Side-chain replacements at an antibody interface with a winged helix-turn-helix protein

The starting design was an antibody Fv modelled against a winged helix-turn-helix domain-containing protein from a Deltaproteobacteria bacterium, where it sat across a largely helical surface. All structures and outcomes described here were computed, and none was measured.

Target sequence: MNLKRAILLEYRRVHDASPAAPYLHARDGLAARLGVAYEALAAHVKELEQGRFLHWKAQDLYKLSPRGLRVTADPTELEREFPEE

Starting design: VH: QVQLVQSGAEVKKPGASVKVSCKAFGYTFTDYNIHWVRQAPGQGLEWVGWINPDNGVTNYAQKFQGRVTMTRDTSISTAYMELSRLRSDDTAVYYCARLKYAFFKLDIWGQGTMVTVSS VL: DIQMTQSPSSVSASVGDRVTIACRASESIIFLLNWYQQRPGKAPQLLIYAAKLLRSGVPSRFSGSGSGTDFTLTINSLQPEDFATYYCQQSYLLPYTFGGGTKLEIK

The predicted pose of the binder on its target:
Amino acid sequence: MNLKRAILLEYRRVHDASPAAPYLHARDGLAARLGVAYEALAAHVKELEQGRFLHWKAQDLYKLSPRGLRVTADPTELEREFPEE
Amino acid sequence: QVQLVQSGAEVKKPGASVKVSCKAFGYTFTDYNIHWVRQAPGQGLEWVGWINPDNGVTNYAQKFQGRVTMTRDTSISTAYMELSRLRSDDTAVYYCARLKYAFFKLDIWGQGTMVTVSS
Amino acid sequence: DIQMTQSPSSVSASVGDRVTIACRASESIIFLLNWYQQRPGKAPQLLIYAAKLLRSGVPSRFSGSGSGTDFTLTINSLQPEDFATYYCQQSYLLPYTFGGGTKLEIK
Repeated sequence: MNLKRAILLEYRRVHDASPAAPYLHARDGLAARLGVAYEALAAHVKELEQGRFLHWKAQDLYKLSPRGLRVTADPTELEREFPEE
Repeated sequence: QVQLVQSGAEVKKPGASVKVSCKAFGYTFTDYNIHWVRQAPGQGLEWVGWINPDNGVTNYAQKFQGRVTMTRDTSISTAYMELSRLRSDDTAVYYCARLKYAFFKLDIWGQGTMVTVSS
Repeated sequence: DIQMTQSPSSVSASVGDRVTIACRASESIIFLLNWYQQRPGKAPQLLIYAAKLLRSGVPSRFSGSGSGTDFTLTINSLQPEDFATYYCQQSYLLPYTFGGGTKLEIK
């Protein structure tokens, strides 16, 4: 199950709500928002950070990068970057 | 084929409770949240809440807090929605639907369960 | 809660017509808007997600557009099976909310 689009869109919601401090903890914050266990998210979050779609701050705290902001602005771009398997 | 099959129609008196079932076929039940949506006769659609079938975590619309309980039995791939202290304006068709996390879409819906609350 | 306002509430049209249905969100939902078709006595069925992406198997005469707060469903060359009620729904914030519906009737 590919959760990467959902993860980026959750970080987009956080960005839109608090542009000056658009951070969200993946273990507690992100998992709660999606209603899934962090263990289902952890590898995806790491891959998104390695691909520069998320920017790591500390521990499990992330925000959207400029690349993440671009791909979450257009559903066609998001689908192209992260196609369903 | 992928489908959600719901329990049959129910007629209840005010003050009673109703429990609607939603059985999943053709996909891994625990991979997707089940959302519940209701539709009063001749009216639009109203979101009730969701359950994660893997861990049992729920989220309810504030309107239903304290009256709705969502559960599941993973051994039979079935989600349940129980609504208590029924009143006449709870008369509606209750749908379950699968949330696909790709763009947060309700891509598969059950056939609906009519719940009629009358004295 | 994000309020979704659909217009018109009903429309009467003929086979072959072009129909446009509007949906407006009370605040930005970016592109997280879904369209559902509900035939009489049936469950809703997903037509369009993310404002403009067609579900597999949906005919190309259906199209969606918009972002932010203003969205449109367009049906080109209306067919007999398209007479149904259409609902928009935002999936940006919980609780998910639906428009009031647009009933499309044969003229």

Residues are numbered sequentially along each chain, not by an antibody scheme. In CDR-H3, heavy-chain Y101, F103 and F104 lay against target residues including L3, L9, L34 and L78, while heavy-chain K100 formed a salt bridge with target E84. CDR-H2 met the target loop at G35. Light-chain F31 rested on target L9 and the stretch from T72 to P75, and light-chain Y92 engaged target R13 and D16. Each round was compared with the baseline, the best design up to that point.

Bearing light-chain I30→E/L93→E, the binder was predicted to bind far less strongly than the starting design. Light-chain I30, in CDR-L1, had grazed target L9, R12, D16 and T72, and light-chain L93, in CDR-L3, had grazed target R13. Glutamates might seem suited to those arginines, but the variant could not be placed reliably, leaving the cause unclear. Neither replacement was kept.

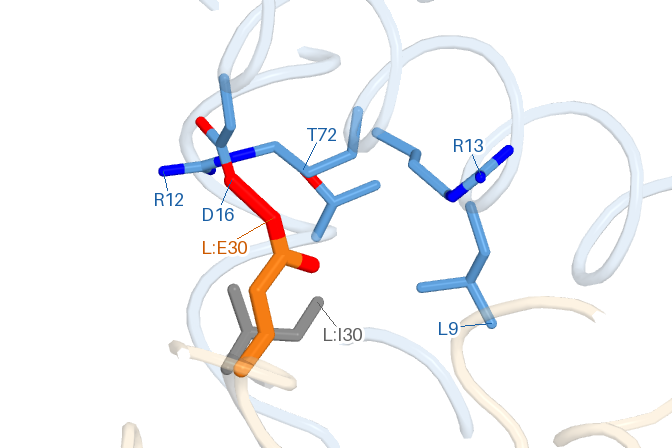
Light-chain I30→E is shown with the old side chain in gray, the new one in orange, and target L9, R12, R13, D16 and T72 in blue. The close-ups each come from a single predicted structure, whose polar contacts are dashed; some don't hold up in repeat predictions, and the text doesn't count them.

The binder was next altered by heavy-chain Y32→I/F104→L, and its predicted grip loosened greatly. The CDR-H1 tyrosine had rested on target M1, and the CDR-H3 phenylalanine on target A6, L9, R13 and L34. Smaller aliphatic groups may have failed to cover these surfaces, although no dependable complex emerged to show it. The pair was discarded.

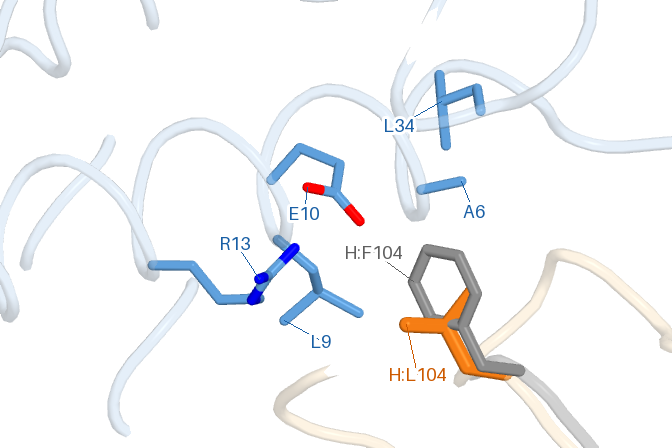
Heavy-chain F104→L is shown with target A6, L9, E10, R13 and L34.

In the presence of heavy-chain F103→P, modelled binding appeared sharply diminished, and the starting design was retained. The phenylalanine had lain against target R5, P75, L78 and E79, whereas the variant's placement was uncertain. Proline removes the ring and restricts the backbone, so it could have disturbed both the packing and the shape of CDR-H3.

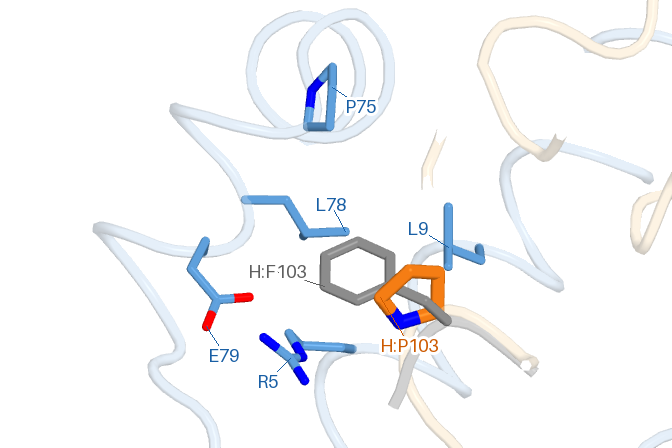
Heavy-chain F103→P is shown among target R5, L9, P75, L78 and E79.

For the binder carrying light-chain F31→T/Y92→E, the computed association was strongly disfavored relative to the baseline. The pair removed the ring covering target L9 and T72 through P75, and put a negative charge where tyrosine had hydrogen-bonded to target D16. Lost packing and charge repulsion were both plausible, but no trustworthy pose was obtained. Both replacements were dropped.

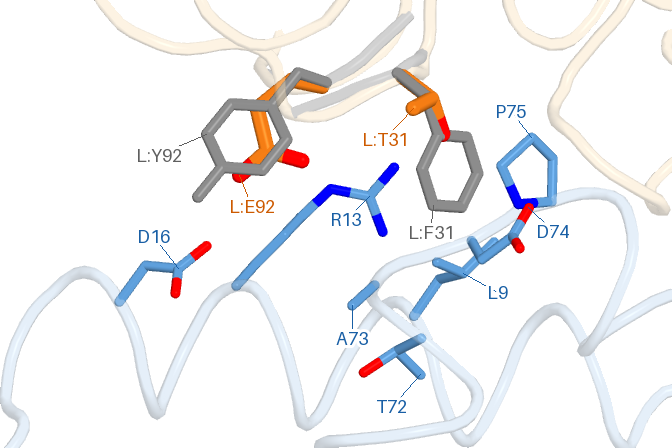
Light-chain F31→T/Y92→E is laid onto the earlier design's pose, beside target L9, R13, D16 and T72 through P75.

With heavy-chain Y101→L/A102→S in place, the binder was predicted to outperform the baseline. The tyrosine had covered target M1, L3 and V36 and hydrogen-bonded to the L34 backbone, whereas leucine packed only against L3. Serine formed hydrogen bonds to target R5 and E84, which alanine had scarcely reached. Heavy-chain N33 also gained a bond to the target G35 backbone, and heavy-chain Y32 left target M1. The new hydroxyl may have helped, but this round did not separate the two replacements. Both entered the baseline.

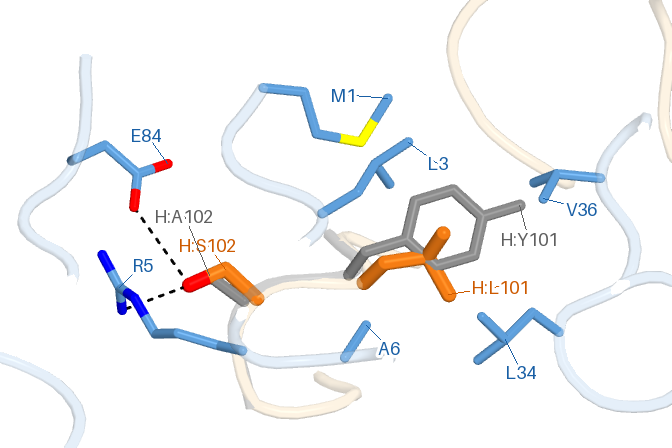
Heavy-chain Y101→L/A102→S is shown with target M1, L3, R5, A6, L34, V36 and E84.

Bearing light-chain L53→F, the binder was expected to bind with about the same strength. In CDR-L2, the ring packed against target P75 and E79, which leucine had only brushed. However, heavy-chain F103 lost its packing with target E79, and light-chain A50 and K52 lost theirs with target P75. Contact seemed merely to have been redistributed, and leucine stayed.

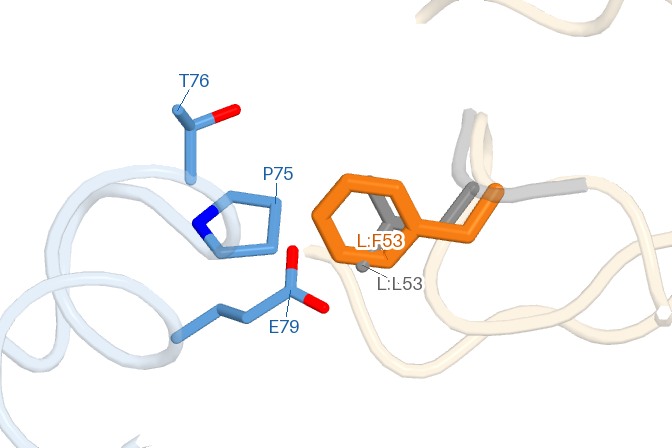
Light-chain L53→F is shown beside target P75, T76 and E79.

When the binder was altered by light-chain L32→V, its predicted grip loosened. The CDR-L1 leucine had lightly touched target L9 and R13, while the shorter valine reached only R13. Even this marginal nonpolar contact may have been useful, or branching near the backbone may have suited the loop poorly. The baseline was unchanged.

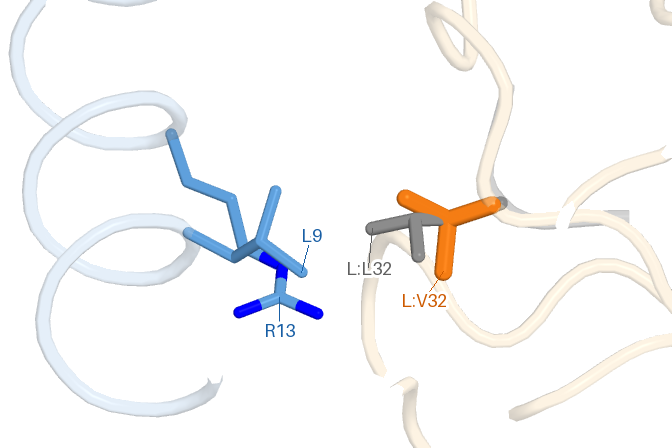
Light-chain L32→V is shown near target L9 and R13.

In the presence of heavy-chain F103→Y, computed binding appeared essentially unaffected. Tyrosine kept the packing with target R5, L78 and E79, added L9, and hydrogen-bonded to E79 and the P75 backbone. Meanwhile heavy-chain S102 lost its bond to target E84. That loss, or the cost of stripping water from the hydroxyl, may have offset the gains. Phenylalanine was retained.

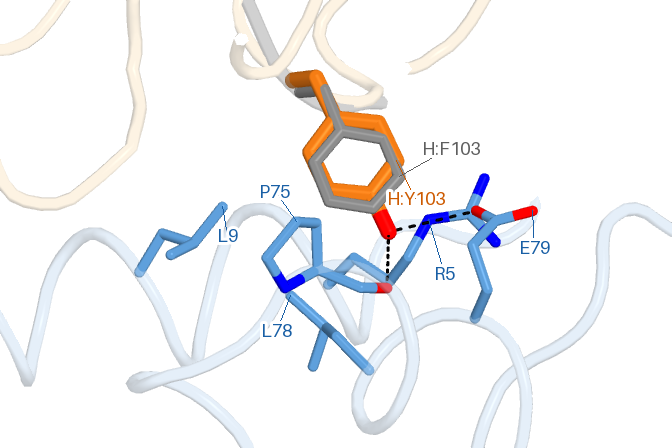
Heavy-chain F103→Y is shown among target R5, L9, P75, L78 and E79.

For the binder carrying light-chain L53→N/Y92→K, association was predicted to be much less favorable, and the pair was rejected. Asparagine kept only a glancing contact with target E79. Lysine preserved the backbone hydrogen bond to target R13 and formed a salt bridge with D16, but lacked tyrosine's packing against R13. Heavy-chain N33 and L101 also lost their contacts with target G35 and L3, respectively. An exposed salt bridge apparently could not make up for these losses.

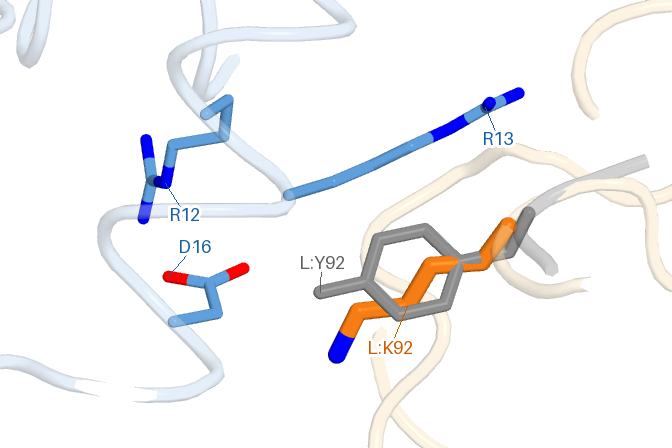
Light-chain Y92→K is shown with target R12, R13 and D16.

With heavy-chain L101→T in place, the binder underperformed the baseline in the prediction. Threonine still packed against target L3, although heavy-chain N33 lost its bond to the target G35 backbone. A shorter, more polar side chain probably suited this nonpolar patch less well, and leucine remained.

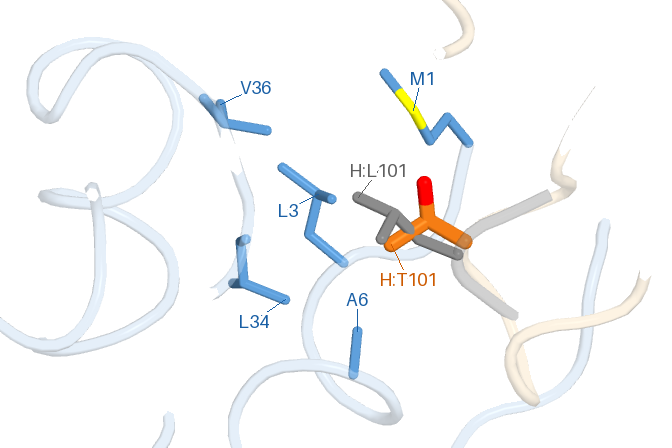
Heavy-chain L101→T is shown with target M1, L3, A6, L34 and V36.

Bearing light-chain A50→I, the binder was predicted to bind much less strongly. Both side chains met target P75 from CDR-L2, but with isoleucine, heavy-chain F103 no longer did. The salt bridge from light-chain K52 to target D74 and the bond from heavy-chain N33 to target G35 also disappeared, although heavy-chain K105 gained a salt bridge with target E84. The extra bulk seemed to displace its neighbors, and alanine was kept.

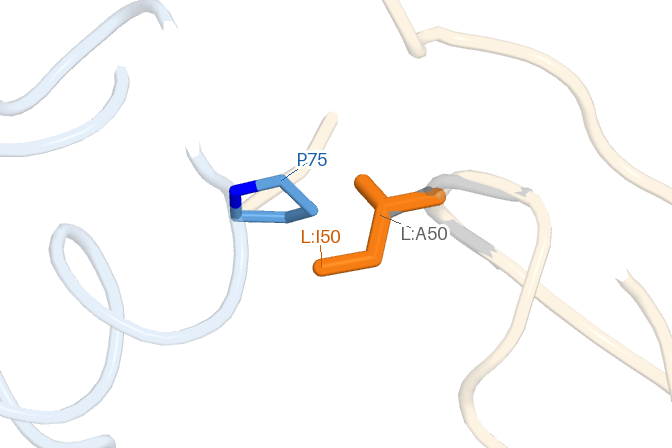
Light-chain A50→I is shown against target P75.

The binder was then altered by heavy-chain N33→M, which tightened its modelled grip. In CDR-H1, asparagine had hydrogen-bonded to the target G35 backbone, whereas methionine only skimmed L34 and G35. A flexible nonpolar side chain may have been easier to bury there, but the contacts did not explain the gain. The replacement was carried forward.

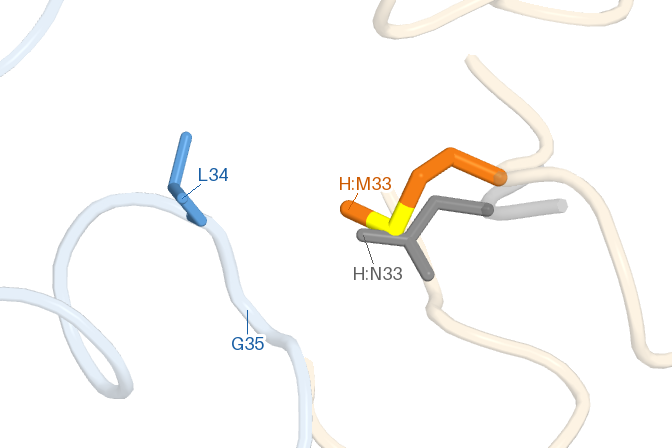
Heavy-chain N33→M is shown beside target L34 and G35.

In the presence of heavy-chain L101→T, now on the new baseline, predicted binding again appeared diminished. Leucine's packing against target L3 gave way to faint contacts with L3, A6 and L34. Light-chain Y49 gained a hydrogen bond to target E79, while light-chain I30 lost its packing with target R12. The result again suggested that threonine offered too little nonpolar reach, and it was not adopted.

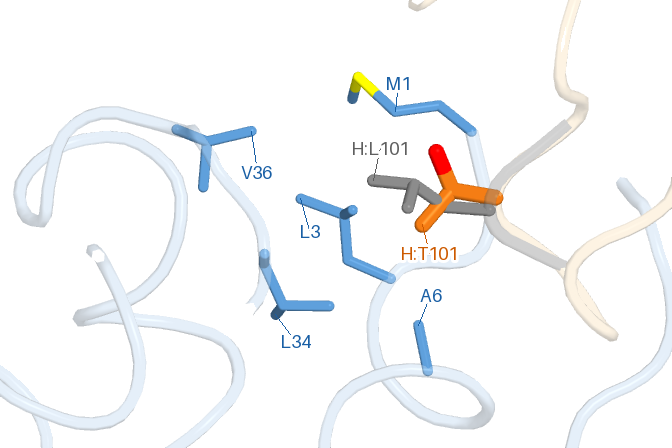
Heavy-chain L101→T is shown amid target M1, L3, A6, L34 and V36.

For the binder carrying heavy-chain K105→E, the computed association was favored over the baseline. Neither side chain at this CDR-H3 position touched the target consistently, so the effect was probably indirect, perhaps through loop conformation or charge balance. Heavy-chain K100 now packed against target M1, heavy-chain L101 bonded backbone to backbone with target N2, and heavy-chain N55 bonded to the target G35 backbone. Contacts from heavy-chain S102 to target E84 and from light-chain I30 to target R12 were lost. Glutamate joined the baseline.

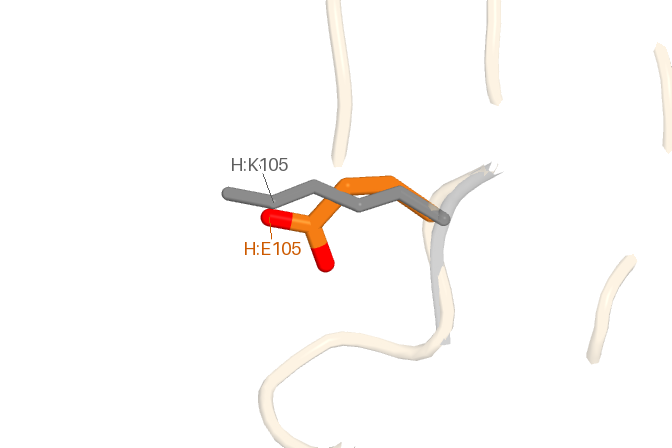
Heavy-chain K105→E is shown with no target residue near enough to be drawn.

With heavy-chain L101→Y in place, the binder was predicted to fall short of the baseline. The restored tyrosine kept the backbone bond to target N2, packed against M1, L3, L34 and V36, and hydrogen-bonded to the L34 backbone. These richer contacts did not account for the decline, though the larger ring may have introduced strain. Tested alone in this background, leucine was preferred and was kept.

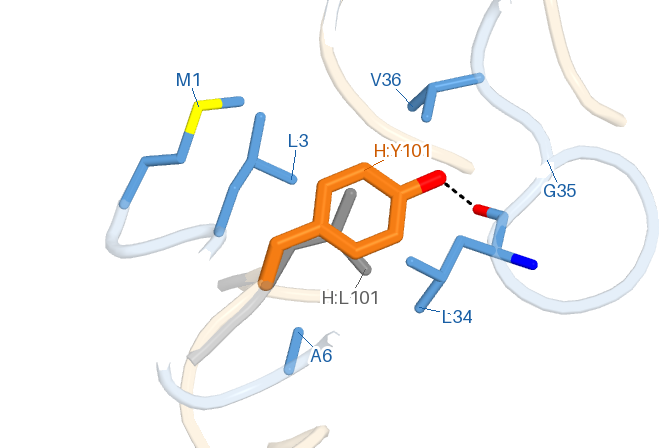
Heavy-chain L101→Y is shown with target M1, L3, A6, L34, G35 and V36.

Bearing heavy-chain L101→Q/F104→Y, the binder was expected to bind less strongly. Glutamine exchanged packing against target L3 for a hydrogen bond to the L34 backbone. Tyrosine preserved phenylalanine's packing and added bonds to target E10 and the A6 backbone, while heavy-chain F103 lost its packing with target L9. Burying either polar group may have cost more than its bonds returned. Neither was kept.

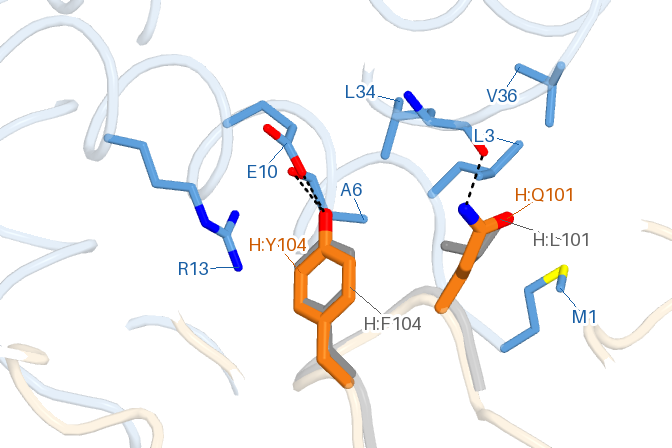
Heavy-chain L101→Q/F104→Y is shown with target M1, L3, A6, E10, R13, L34 and V36.

The binder was altered by heavy-chain F104→Q/light-chain F31→W, and its predicted hold weakened. Glutamine hydrogen-bonded to target R13 but gave up the ring's packing with A6, L9, R13 and L34. Tryptophan kept its predecessor's contacts, reached target L78 and bonded to the T72 and A73 backbones. Heavy-chain L101 shifted from target N2 and L3 to A6, and heavy-chain K100 left target M1. The lost heavy-chain packing may have dominated, but tryptophan was not tested alone. The baseline stood.

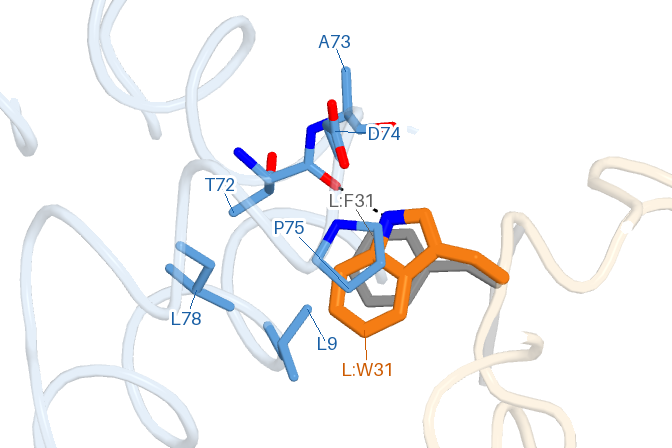
Light-chain F31→W is shown with target L9, T72 through P75, and L78.

In the presence of heavy-chain N55→L, modelled binding appeared about the same. This CDR-H2 position traded a hydrogen bond to the target G35 backbone for packing against V36 and A37, and light-chain Y49 lost its bond to target E79. The exchange seemed roughly even, and asparagine remained.

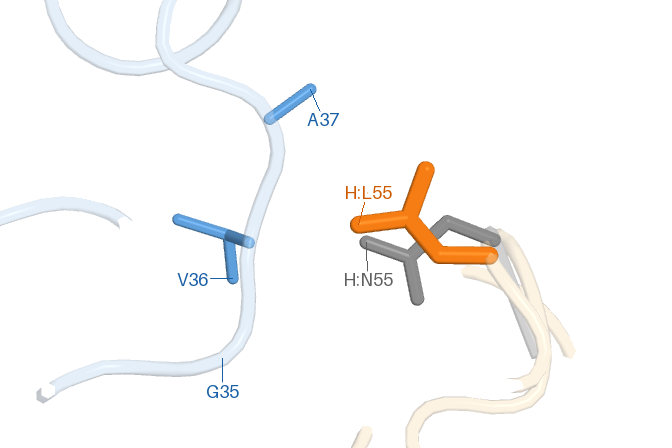
Heavy-chain N55→L is shown beside target G35, V36 and A37.

The best design overall carried heavy-chain N33→M/Y101→L/A102→S/K105→E and an unchanged light chain. It was predicted to bind far better than the starting design, with a confidently modelled interface.

Final design: VH: QVQLVQSGAEVKKPGASVKVSCKAFGYTFTDYMIHWVRQAPGQGLEWVGWINPDNGVTNYAQKFQGRVTMTRDTSISTAYMELSRLRSDDTAVYYCARLKLSFFELDIWGQGTMVTVSS VL: DIQMTQSPSSVSASVGDRVTIACRASESIIFLLNWYQQRPGKAPQLLIYAAKLLRSGVPSRFSGSGSGTDFTLTINSLQPEDFATYYCQQSYLLPYTFGGGTKLEIK

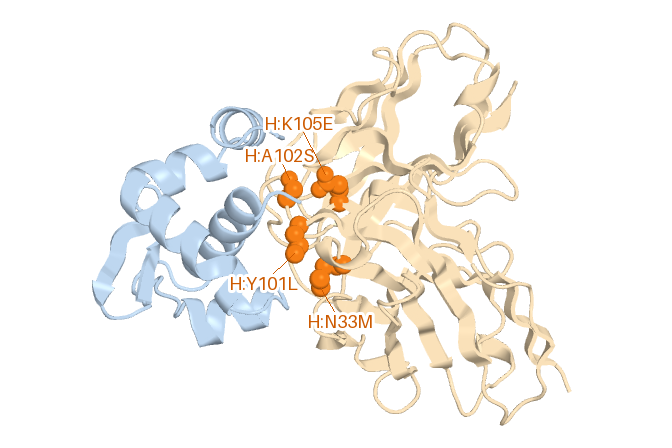
The whole final complex is shown with the target in pale blue, the binder in pale orange, and side chains that differ from the start as orange spheres.

Taken together, the predictions favored an aromatic core around target L9, with heavy-chain F103 reaching target R5, P75, L78 and E79, heavy-chain F104 covering target A6, R13 and L34, and light-chain F31 spanning target T72 through P75. Light-chain Y92 extended this surface to target R13 and D16. Every variant lacking one of these rings fared worse, although only heavy-chain position 103 was tested alone, where tyrosine was tolerated and proline was not.

Around that core, the predictions favored a medium-sized nonpolar side chain at heavy-chain position 101, against target L3, with leucine preferred to threonine or tyrosine. They also favored heavy-chain M33 and E105, despite little or no direct contact. Heavy-chain S102 offered a hydroxyl to target R5, though its own contribution was never isolated. Salt bridges from heavy-chain K100 to target E84 and from light-chain K52 to target D74 were present in the best design, as was the hold of CDR-H2 on target G35, while heavy-chain position 55 tolerated leucine and light-chain position 53 tolerated phenylalanine. The predictions argued against bulk at light-chain A50, shortening light-chain L32, paired glutamates at light-chain positions 30 and 93, and giving up central nonpolar packing in return for hydrogen bonds or salt bridges.